# Mutating a minibinder against a DUF4280 protein

Target, a DUF4280 domain-containing protein from Bacillota: MAQAYVVRGAKMKCDKGTHKKRINLPVSHGAYSNGNPMMNENDNVIGENISCFGVCRGGCPSSGDVTLKKEKGGTVTGKKCQIKVLKEWMNAKEDTLVDGAPALTTDSILICAYGGKIKFVTDGQA

Starting binder, an 88-residue minibinder: GTLTVTPDGLIVFEPAPGTSNDNAVNRVVQALNDMDNFNDELEALLDRVIATLYARFKAAKPKERVRRIVVDLDFDNGTATIEMELVQ

This is the structural model for those sequences.
């Protein structure tokens, strides 16, 4: 995937998760790429920007198993993702500021404390 | 605001007073994006529901405010109903 700015709705993948999720932005930062609201490195807030990635194959604590439909059919059972974010997004574009913070690109990476690495699989602009 | 999301695909959002229509729609879009029910086979449904929500937001008159949004998903049939209650 070519480097591009990430906008609201870009699809993310956790390498320990079973489900891709789109990044959320409840309130626009006021910067836009082709009419789509841009994201910045501080958009790492669980329950606002980042949701859980289905079943966790990493170190997430468990309150019991869930059974979910797989992305390609069938089911997967295991502990529910309880993502915990330690830092802002890495590899944001430092020379492009969105609301005073570096813009997210398709090269940006977010680290989960339970061993997951979260990357974009789309830029959200298609 | 008050957000309800059921496992069977009902979403009801009542924004707090002063919430812009854009923010109200974005909160429902966030709830949709957070669901574990949307797999690759349901991507088109998710896209259509999101597009419909934004289209109805853009069709609101300038003085109208979103009072309530209801999205009722049918994952088995790949369909949805969307209601947006507007007040002046």
């Amino acid at each position: 995937m070519a480097q591009a700015y990430v906008v609201r709705g870009a699809k993310m993948k956790c390498d320990k998760g079973t489900h891709k999720k789109r990044i959320n932005l409840p309130v626009s930062h006021g910067a836009y790429s082709n009419g789509n609201p841009m994201m910045n490195e501080n958009d790492n807030v669980i329950g606002e920007n980042i949701s859980c990635f289905g079943v966790c194959r990493g170190g997430c604590p468990s309150s019991g198993d869930v059974t979910l439909k797989k992305e390609k059919g069938g089911t997967v059972t295991g502990k529910k993702c309880q993502i915990k974010v330690l830092k802002e997004w890495m590899n944001a574009k430092e020379d492009t500021l969105v609301d005073g913070a570096p813009a997210l690109t398709t090269d940006s990476i977010l680290i989960c404390a339970y061993g997951g690495k979260i990357k974009f699989v789309t830029d959200g602009q298609a | 605001g008050t957000l309800t999301v059921t496992p069977d695909g009902l979403i009801v959002f009542e924004p707090a007073p002063g919430t812009s229509n854009d923010n109200a729609v974005n909160r429902v879009v966030q709830a949709l994006n957070d669901m574990d029910n949307f797999n690759d086979e349901l991507e088109a449904l998710l896209d259509r529901v999101i597009a419909t929500l934004y289209a109805r937001f853009k069709a609101a008159k300038p003085k109208e405010r979103v009072r309530r949004i209801v999205v009722d998903l049918d994952f088995d049939n790949g369909t949805a109903t969307i209601e947006m209650e507007l007040v002046q």

The site spanned strands and loops of the target and was rich in lysine and arginine. From the binder's first helix, N26 hydrogen-bonded to target R8, Q30 and N33 met target N24, and D34 bonded to target K21 and S51. In the following loop, binder D36 paired with target K21 and K80. From the second helix, binder D40, E43 and D47 formed salt bridges with target K72, K11 and R22, respectively.

All structures and effects on binding described here were computed, and none was measured. Each trial mutated the best binder so far, called the parent, and was compared with it.

## Trial 1: Y54->D

Y54->D came out ahead in the prediction and became the parent. The tyrosine, in the second helix, had rested against target R8 and hydrogen-bonded to it, whereas the aspartate made no steady contact. Binder N33 and M35 gained backbone hydrogen bonds to target K21. An acid may have suited this basic surface even at a distance, but its contacts did not explain the gain.

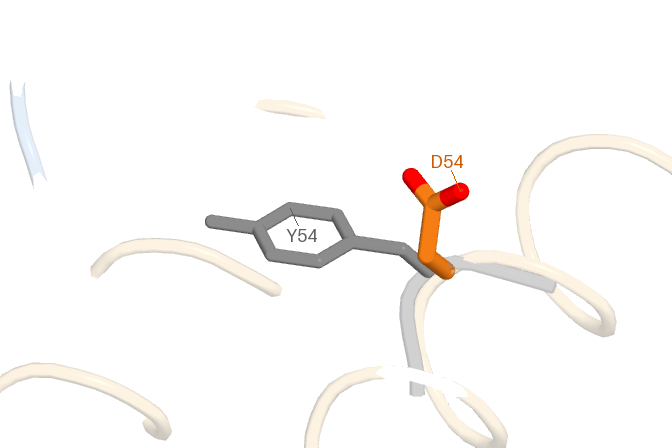
Y54->D, with the old binder laid onto the new pose, the old side chain gray and the new one orange; target residues, blue in the close-ups, were too distant to draw here. Here and below, any dashes link polar atoms that lie close in one sampled model; some don't hold up in repeat predictions, and the text doesn't count them.

## Trial 2: D36->I/F38->H/E43->Q

D36->I/F38->H/E43->Q was predicted to be very damaging and was dropped. The variant could not be placed reliably on the target. In the parent, D36 had paired with target K80 and E43 with target K11, while F38 only grazed the surface. Removing two acids that faced lysines was a plausible cause, though no mutation was isolated.

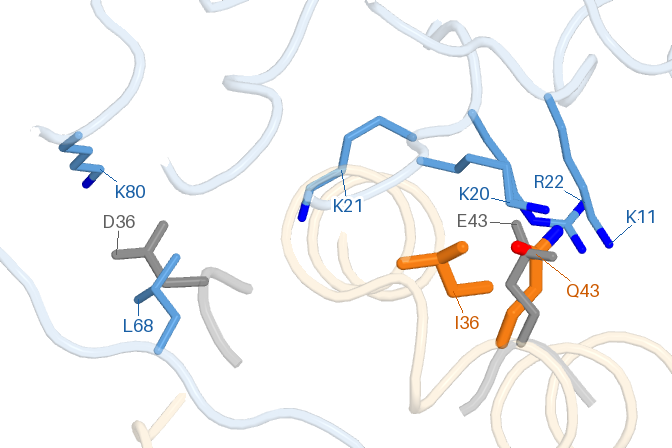
E43->Q and D36->I laid onto the parent's pose, near target K11, K21, R22 and K80.

## Trial 3: F38->G

With F38->G the modelled interaction got weaker, so the parent stayed. Both loop residues made only marginal contact around target H19, but the pose shifted. Binder D22 traded its salt bridge with target R8 for hydrogen bonds to target S28 and Y32, and binder N26 stopped packing against R8. Glycine may have loosened the loop between the helices.

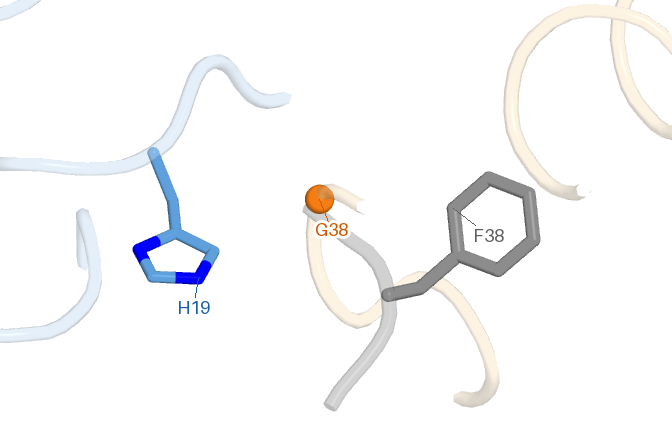
F38->G beside target H19.

## Trial 4: N33->Q/N39->Q/D40->E

N33->Q/N39->Q/D40->E underperformed badly in silico and was set aside, with no dependable pose. Binder N33 had hydrogen-bonded to target K21, R22 and N24, binder N39 had bonded to the backbone of target K69, and binder D40 had lain against target K20. Each mutation kept the functional group and added a methylene, suggesting that reach mattered at one or more of these positions.

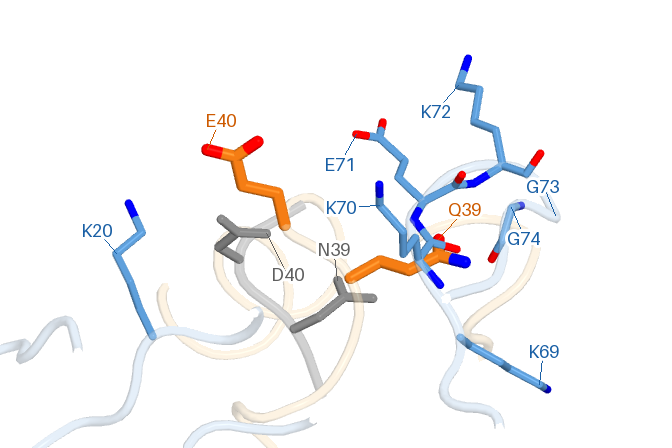
N39->Q and D40->E laid onto the parent's pose, with target K20 and K69 through G74.

## Trial 5: D22->E/F38->G/L42->E

D22->E/F38->G/L42->E made the modelled interaction much stronger, and all three were carried forward. The pose shifted. In the first helix, D22 had paired with target R8, whereas E22 lay against target S28 and Y32 and hydrogen-bonded to both. In the second, L42 had lacked a steady partner, whereas E42 formed a salt bridge with target K69. Since glycine alone had come out behind, the glutamates probably supplied the gain, in unknown shares.

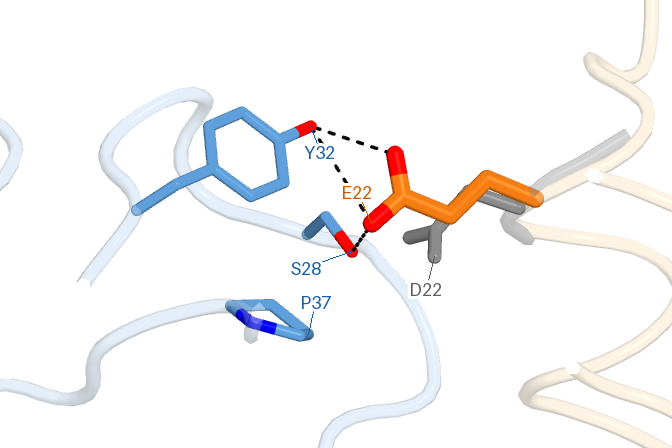
D22->E with target S28, Y32 and P37, the old binder laid onto the new pose.

## Trial 6: N33->Y/D40->Y

N33->Y/D40->Y came out behind in the prediction and was not kept. Binder Y33 lay against target G9, R22 and N24 but made none of the asparagine's hydrogen bonds. Binder Y40 had no steady partner, giving up a salt bridge with target K72 and a backbone hydrogen bond with target E71. Aromatic bulk apparently did not repay the lost polar contacts.

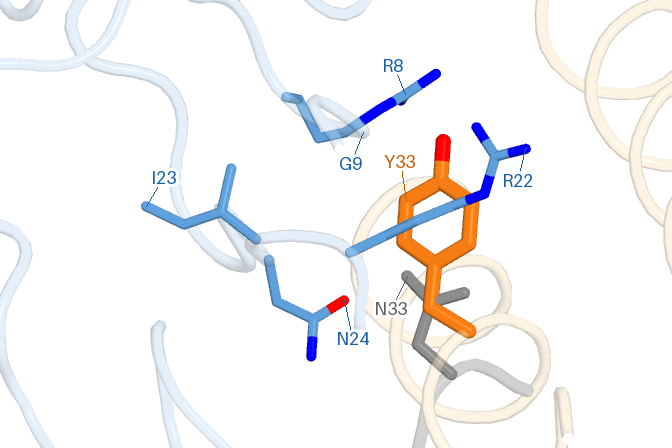
N33->Y among target R8, G9, R22, I23 and N24.

## Trial 7: D34->T

D34->T underperformed the parent in silico and was discarded. The aspartate, at the end of the first helix, had hydrogen-bonded to target N24, while threonine only brushed target K21, N24 and S51. The neutral, branched side chain probably could not reproduce that bond, and it also removed a negative charge near a lysine.

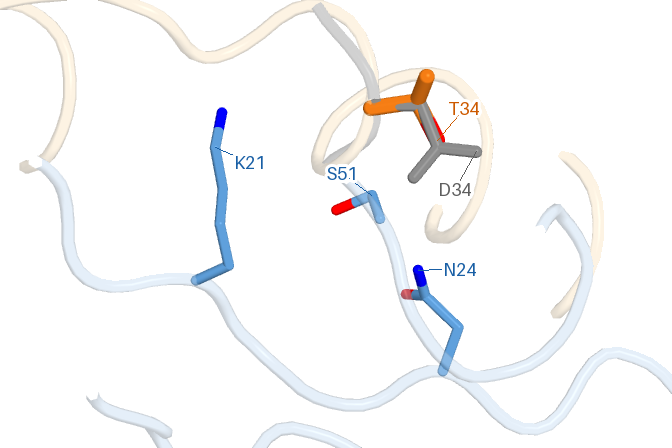
D34->T with target K21, N24 and S51.

## Trial 8: D40->P/E43->P/D54->E

The prediction put D40->P/E43->P/D54->E far behind, and the parent was retained. No reliable pose emerged. In the parent, these three second-helix acids had paired with target K72, R22 and R8, respectively, D54 having by now found a partner. Proline lacks both the charge and a backbone amide hydrogen, so two of them may have disturbed the helix as well as its salt bridges.

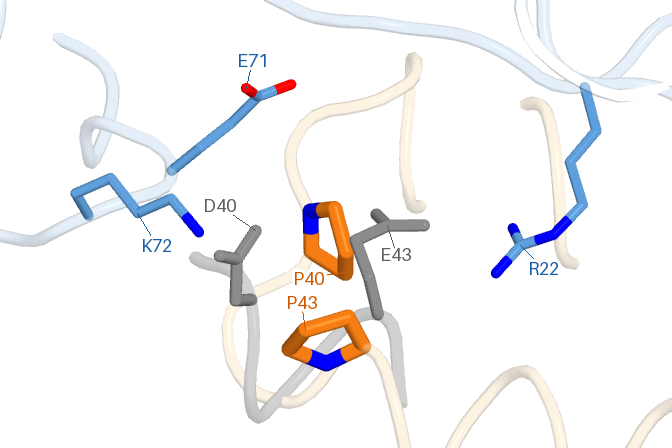
D40->P and E43->P laid onto the parent's pose, near target R22, E71 and K72.

## Trial 9: E22->R/N39->R/E43->M

E22->R/N39->R/E43->M was predicted to be severely damaging and went no further. The binder's placement became uncertain. Its E22 had bonded to target S28 and Y32 and its E43 to target R22, while N39 sat loosely by target K69 and K70. Removing two acids and adding two arginines likely worked against the site's positive charge.

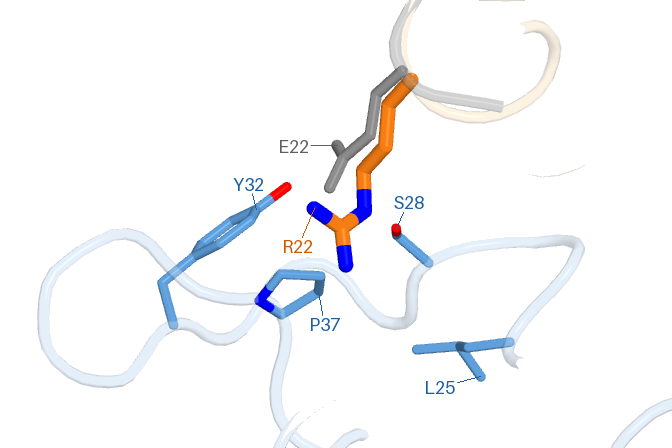
E22->R laid onto the parent's pose, with target L25, S28, Y32 and P37.

## Trial 10: Q30->N/L46->F

The modelled interaction got much weaker with Q30->N/L46->F, and neither was kept. Binder Q30 had reached the backbone of target G47; the shorter asparagine bonded to target N24 instead, and binder D34 lost its own bond to N24. Binder L46 had skimmed target R22, and phenylalanine found no steady contact. A disrupted hydrogen-bond network was one possible cause, although the aromatic ring could also have contributed.

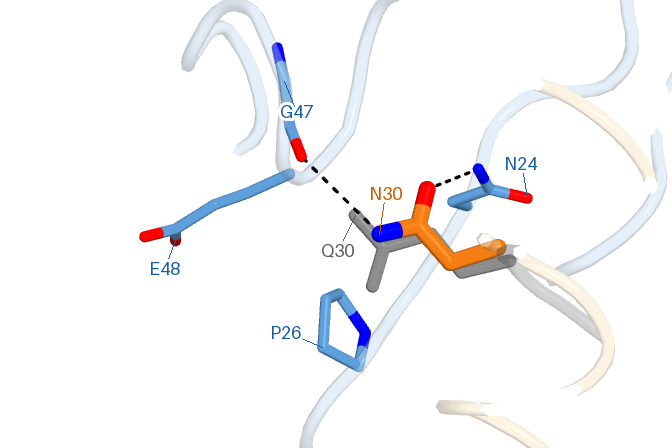
Q30->N with target N24, P26, G47 and E48.

## Trial 11: E42->F

E42->F fell far behind in the prediction, so glutamate stayed. Binder E42 had lain along target K69 and formed a salt bridge with it, and the variant had no trustworthy pose. This single mutation showed that the position mattered in the model, most likely because a carboxylate complements the lysine's charge better than an aromatic ring can.

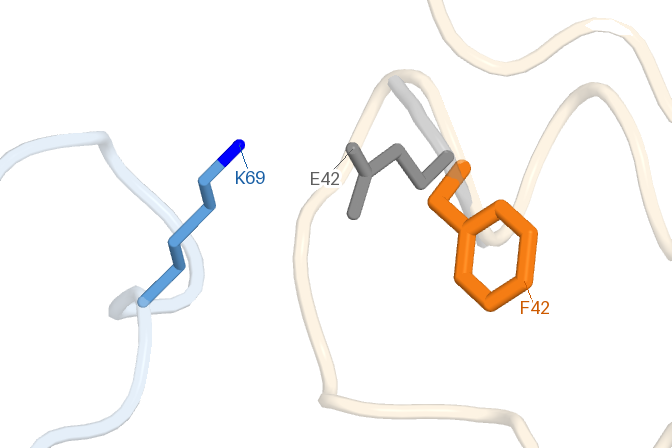
E42->F beside target K69.

## Trial 12: M35->D/I50->R

M35->D/I50->R greatly underperformed in silico and was dropped, with no well-defined complex. Binder M35 had bonded to target K21 through its backbone, so that contact did not explain a side-chain preference. Binder I50, in the second helix, had rested on target R22, where a second arginine could have brought repulsion and crowding.

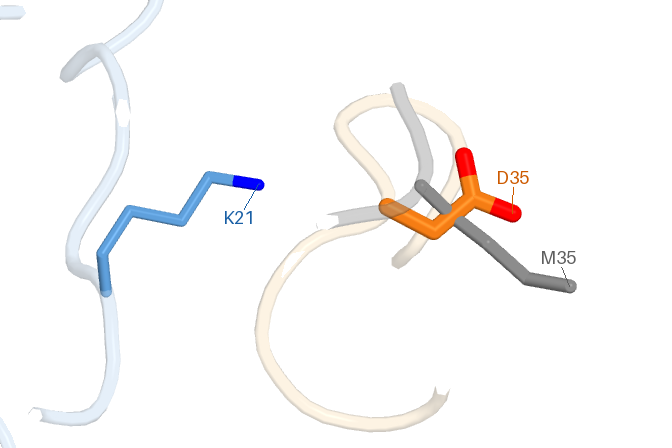
M35->D beside target K21.

## Trial 13: E22->H/G38->D

E22->H/G38->D was predicted to do heavy damage, leaving the parent unchanged. The model could not settle on a pose. Histidine may have failed to replace the glutamate's hydrogen bonds to target S28 and Y32. Binder G38 had lain lightly against target H19 and K69 through E71, where aspartate might have strained the loop or met the like charge of E71.

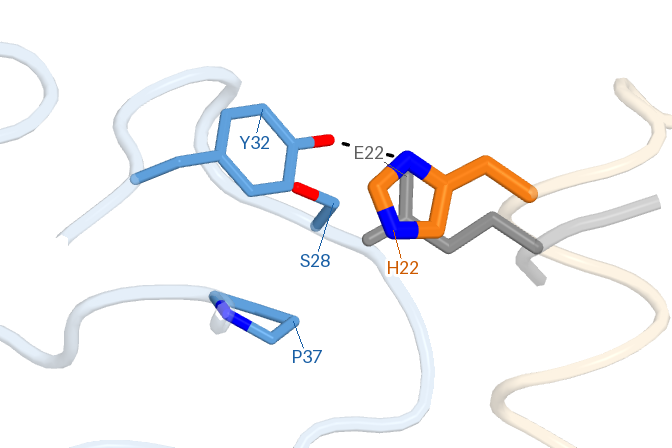
E22->H with target S28, Y32 and P37.

## Trial 14: V29->Q/E43->Q/K58->S

V29->Q/E43->Q/K58->S came out far behind in the prediction and was rejected. Its pose was unresolved. Binder V29 had made only glancing contact with target R8 and N24, binder E43 had paired with target R22, and binder K58 had bonded to the backbone of target G35. Glutamine cannot form a salt bridge and serine lacks lysine's reach, so either loss could have mattered.

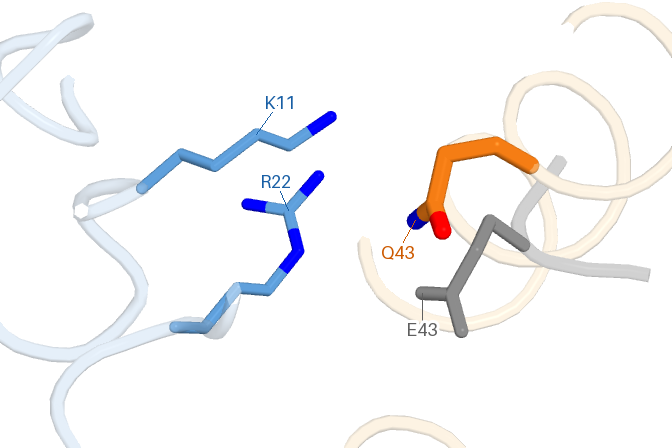
E43->Q with target K11 and R22.

## Trial 15: N39->E

N39->E was predicted to be tolerated, finishing about level with the parent, which was retained. Both loop residues merely skirted target K70 and E71. Elsewhere, binder E43 gained a salt bridge with target K11 while binder N33 lost hydrogen bonds. Extra negative charge seemed to offer little here without a firm partner.

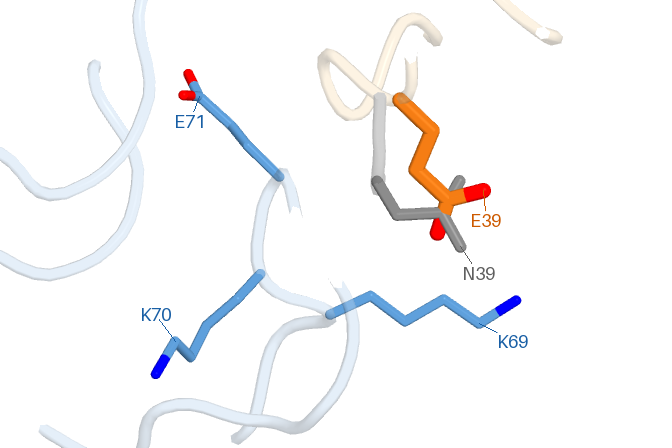
N39->E near target K69, K70 and E71.

## Trial 16: N23->M/N37->T

N23->M/N37->T weakened the modelled interaction sharply and was not adopted. In the first helix, methionine kept contact with target V27 but lost the hydrogen bond to the backbone of target S28. In the loop, threonine lost the bond to the backbone of target G54 and only grazed target H19. Binder E22 also let go of target Y32 and paired with target R8. The asparagines may have helped align the binder along the target's main chain.

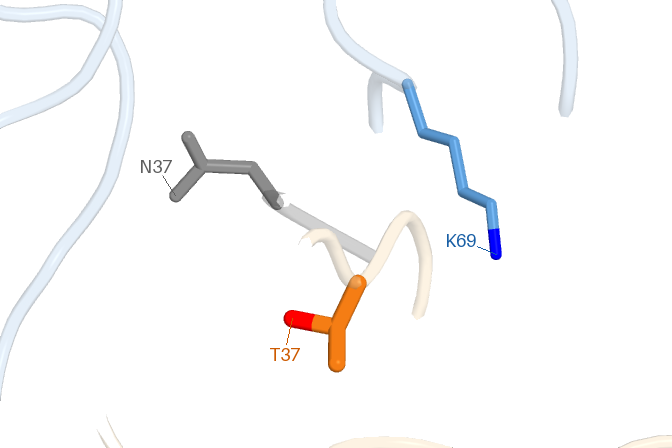
N37->T beside target K69, the old binder laid onto the new pose.

## Trial 17: E43->D/D54->E

E43->D/D54->E underperformed by a wide margin in silico and was discarded. Binder D43 kept the salt bridge with target R22 and added one with target K11, and binder E54 still paired with target R8. In the loop, binder D36 lost its salt bridge with target K80. These contacts did not readily explain so large a decline.

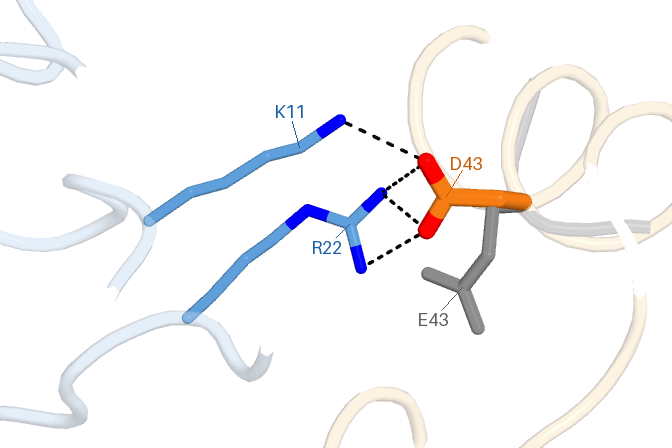
E43->D with target K11 and R22.

## Trial 18: N33->S/G38->V

N33->S/G38->V outperformed the parent in silico and replaced it. Serine stayed against target R22 without the asparagine's hydrogen bonds, and valine made only slight contact with target H19 and K69. The new contacts lay elsewhere: binder V29 met target R8, binder D36 paired with target K21, and binder N37 bonded to the backbone of target K69. Binder D40 lost its backbone bond with target E71. Valine may have steadied the loop, or serine may have let the helix settle; the trial did not separate them.

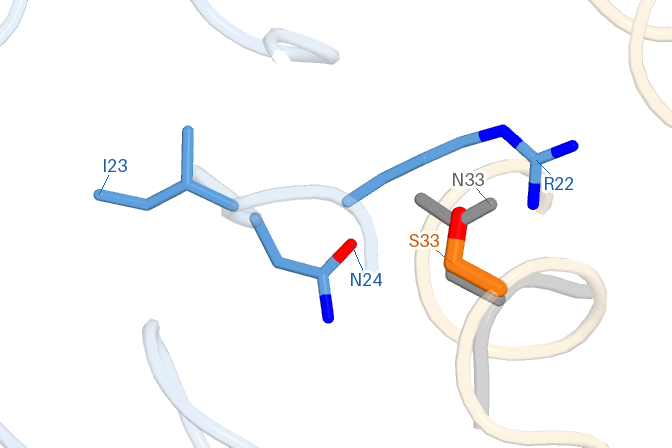
N33->S with target R22, I23 and N24.

## Trial 19: E22->H/V25->F/D40->E

E22->H/V25->F/D40->E was predicted to be highly damaging and was not kept. No credible pose was found. In the parent, E22 had bonded to target S28 and Y32, V25 had just reached target R8, and D40 had paired with target K70. Lost hydrogen bonds, added bulk or an overlong acid could each have contributed.

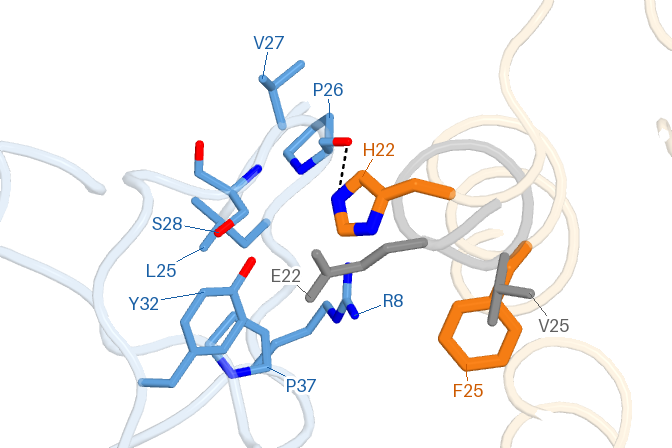
E22->H and V25->F with target R8, L25 through S28, Y32 and P37.

## The final design

The best design overall came from trial 18: GTLTVTPDGLIVFEPAPGTSNENAVNRVVQALSDMDNVNDEEEALLDRVIATLDARFKAAKPKERVRRIVVDLDFDNGTATIEMELVQ

It carried D22->E/N33->S/F38->V/L42->E/Y54->D relative to the start and came out far ahead of it in the prediction, with a confidently modelled interface.

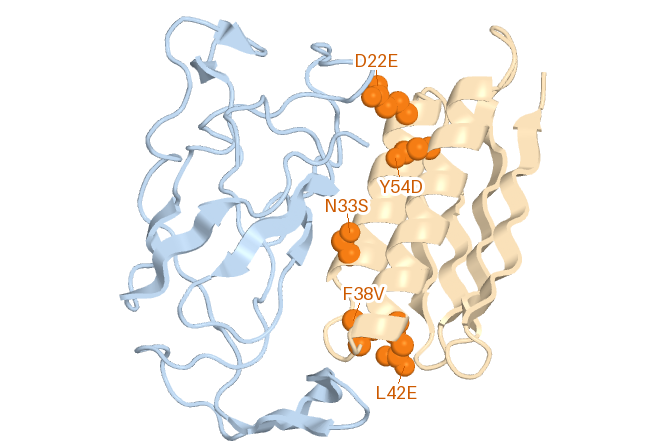
The whole final complex, with the target pale blue, the binder pale orange and side chains that differ from the start as orange spheres.

## What this target wants from a binder

The predictions favored acids placed against specific basic residues: binder D36 with target K21 and K80, D40 with target K70, E42 with target K69, E43 with target R22, D47 with target K11 and R22, and D54 with target R8. Single mutations supported glutamate over phenylalanine at binder position 42 and aspartate over tyrosine at 54. Charge alone was not enough, since an acid at 39 made little difference and exchanging the acid lengths at 43 and 54 fell far behind.

Along the binder's first helix and loop, the predictions favored hydrogen-bonding side chains: E22 for target S28 and Y32, D34 for target N24, and N23, N26, Q30 and N37 for the target's backbone. Binder V29 and I50 supplied aliphatic packing against target arginines, and a small serine at 33 did well together with valine at 38.

The predictions disfavored variants that replaced paired acids with neutral residues, added arginines, put prolines in the second helix, enlarged binder residue 33 or shortened residue 30. Most of these mutations came in groups, so the warnings were firmer for the combinations than for any one member.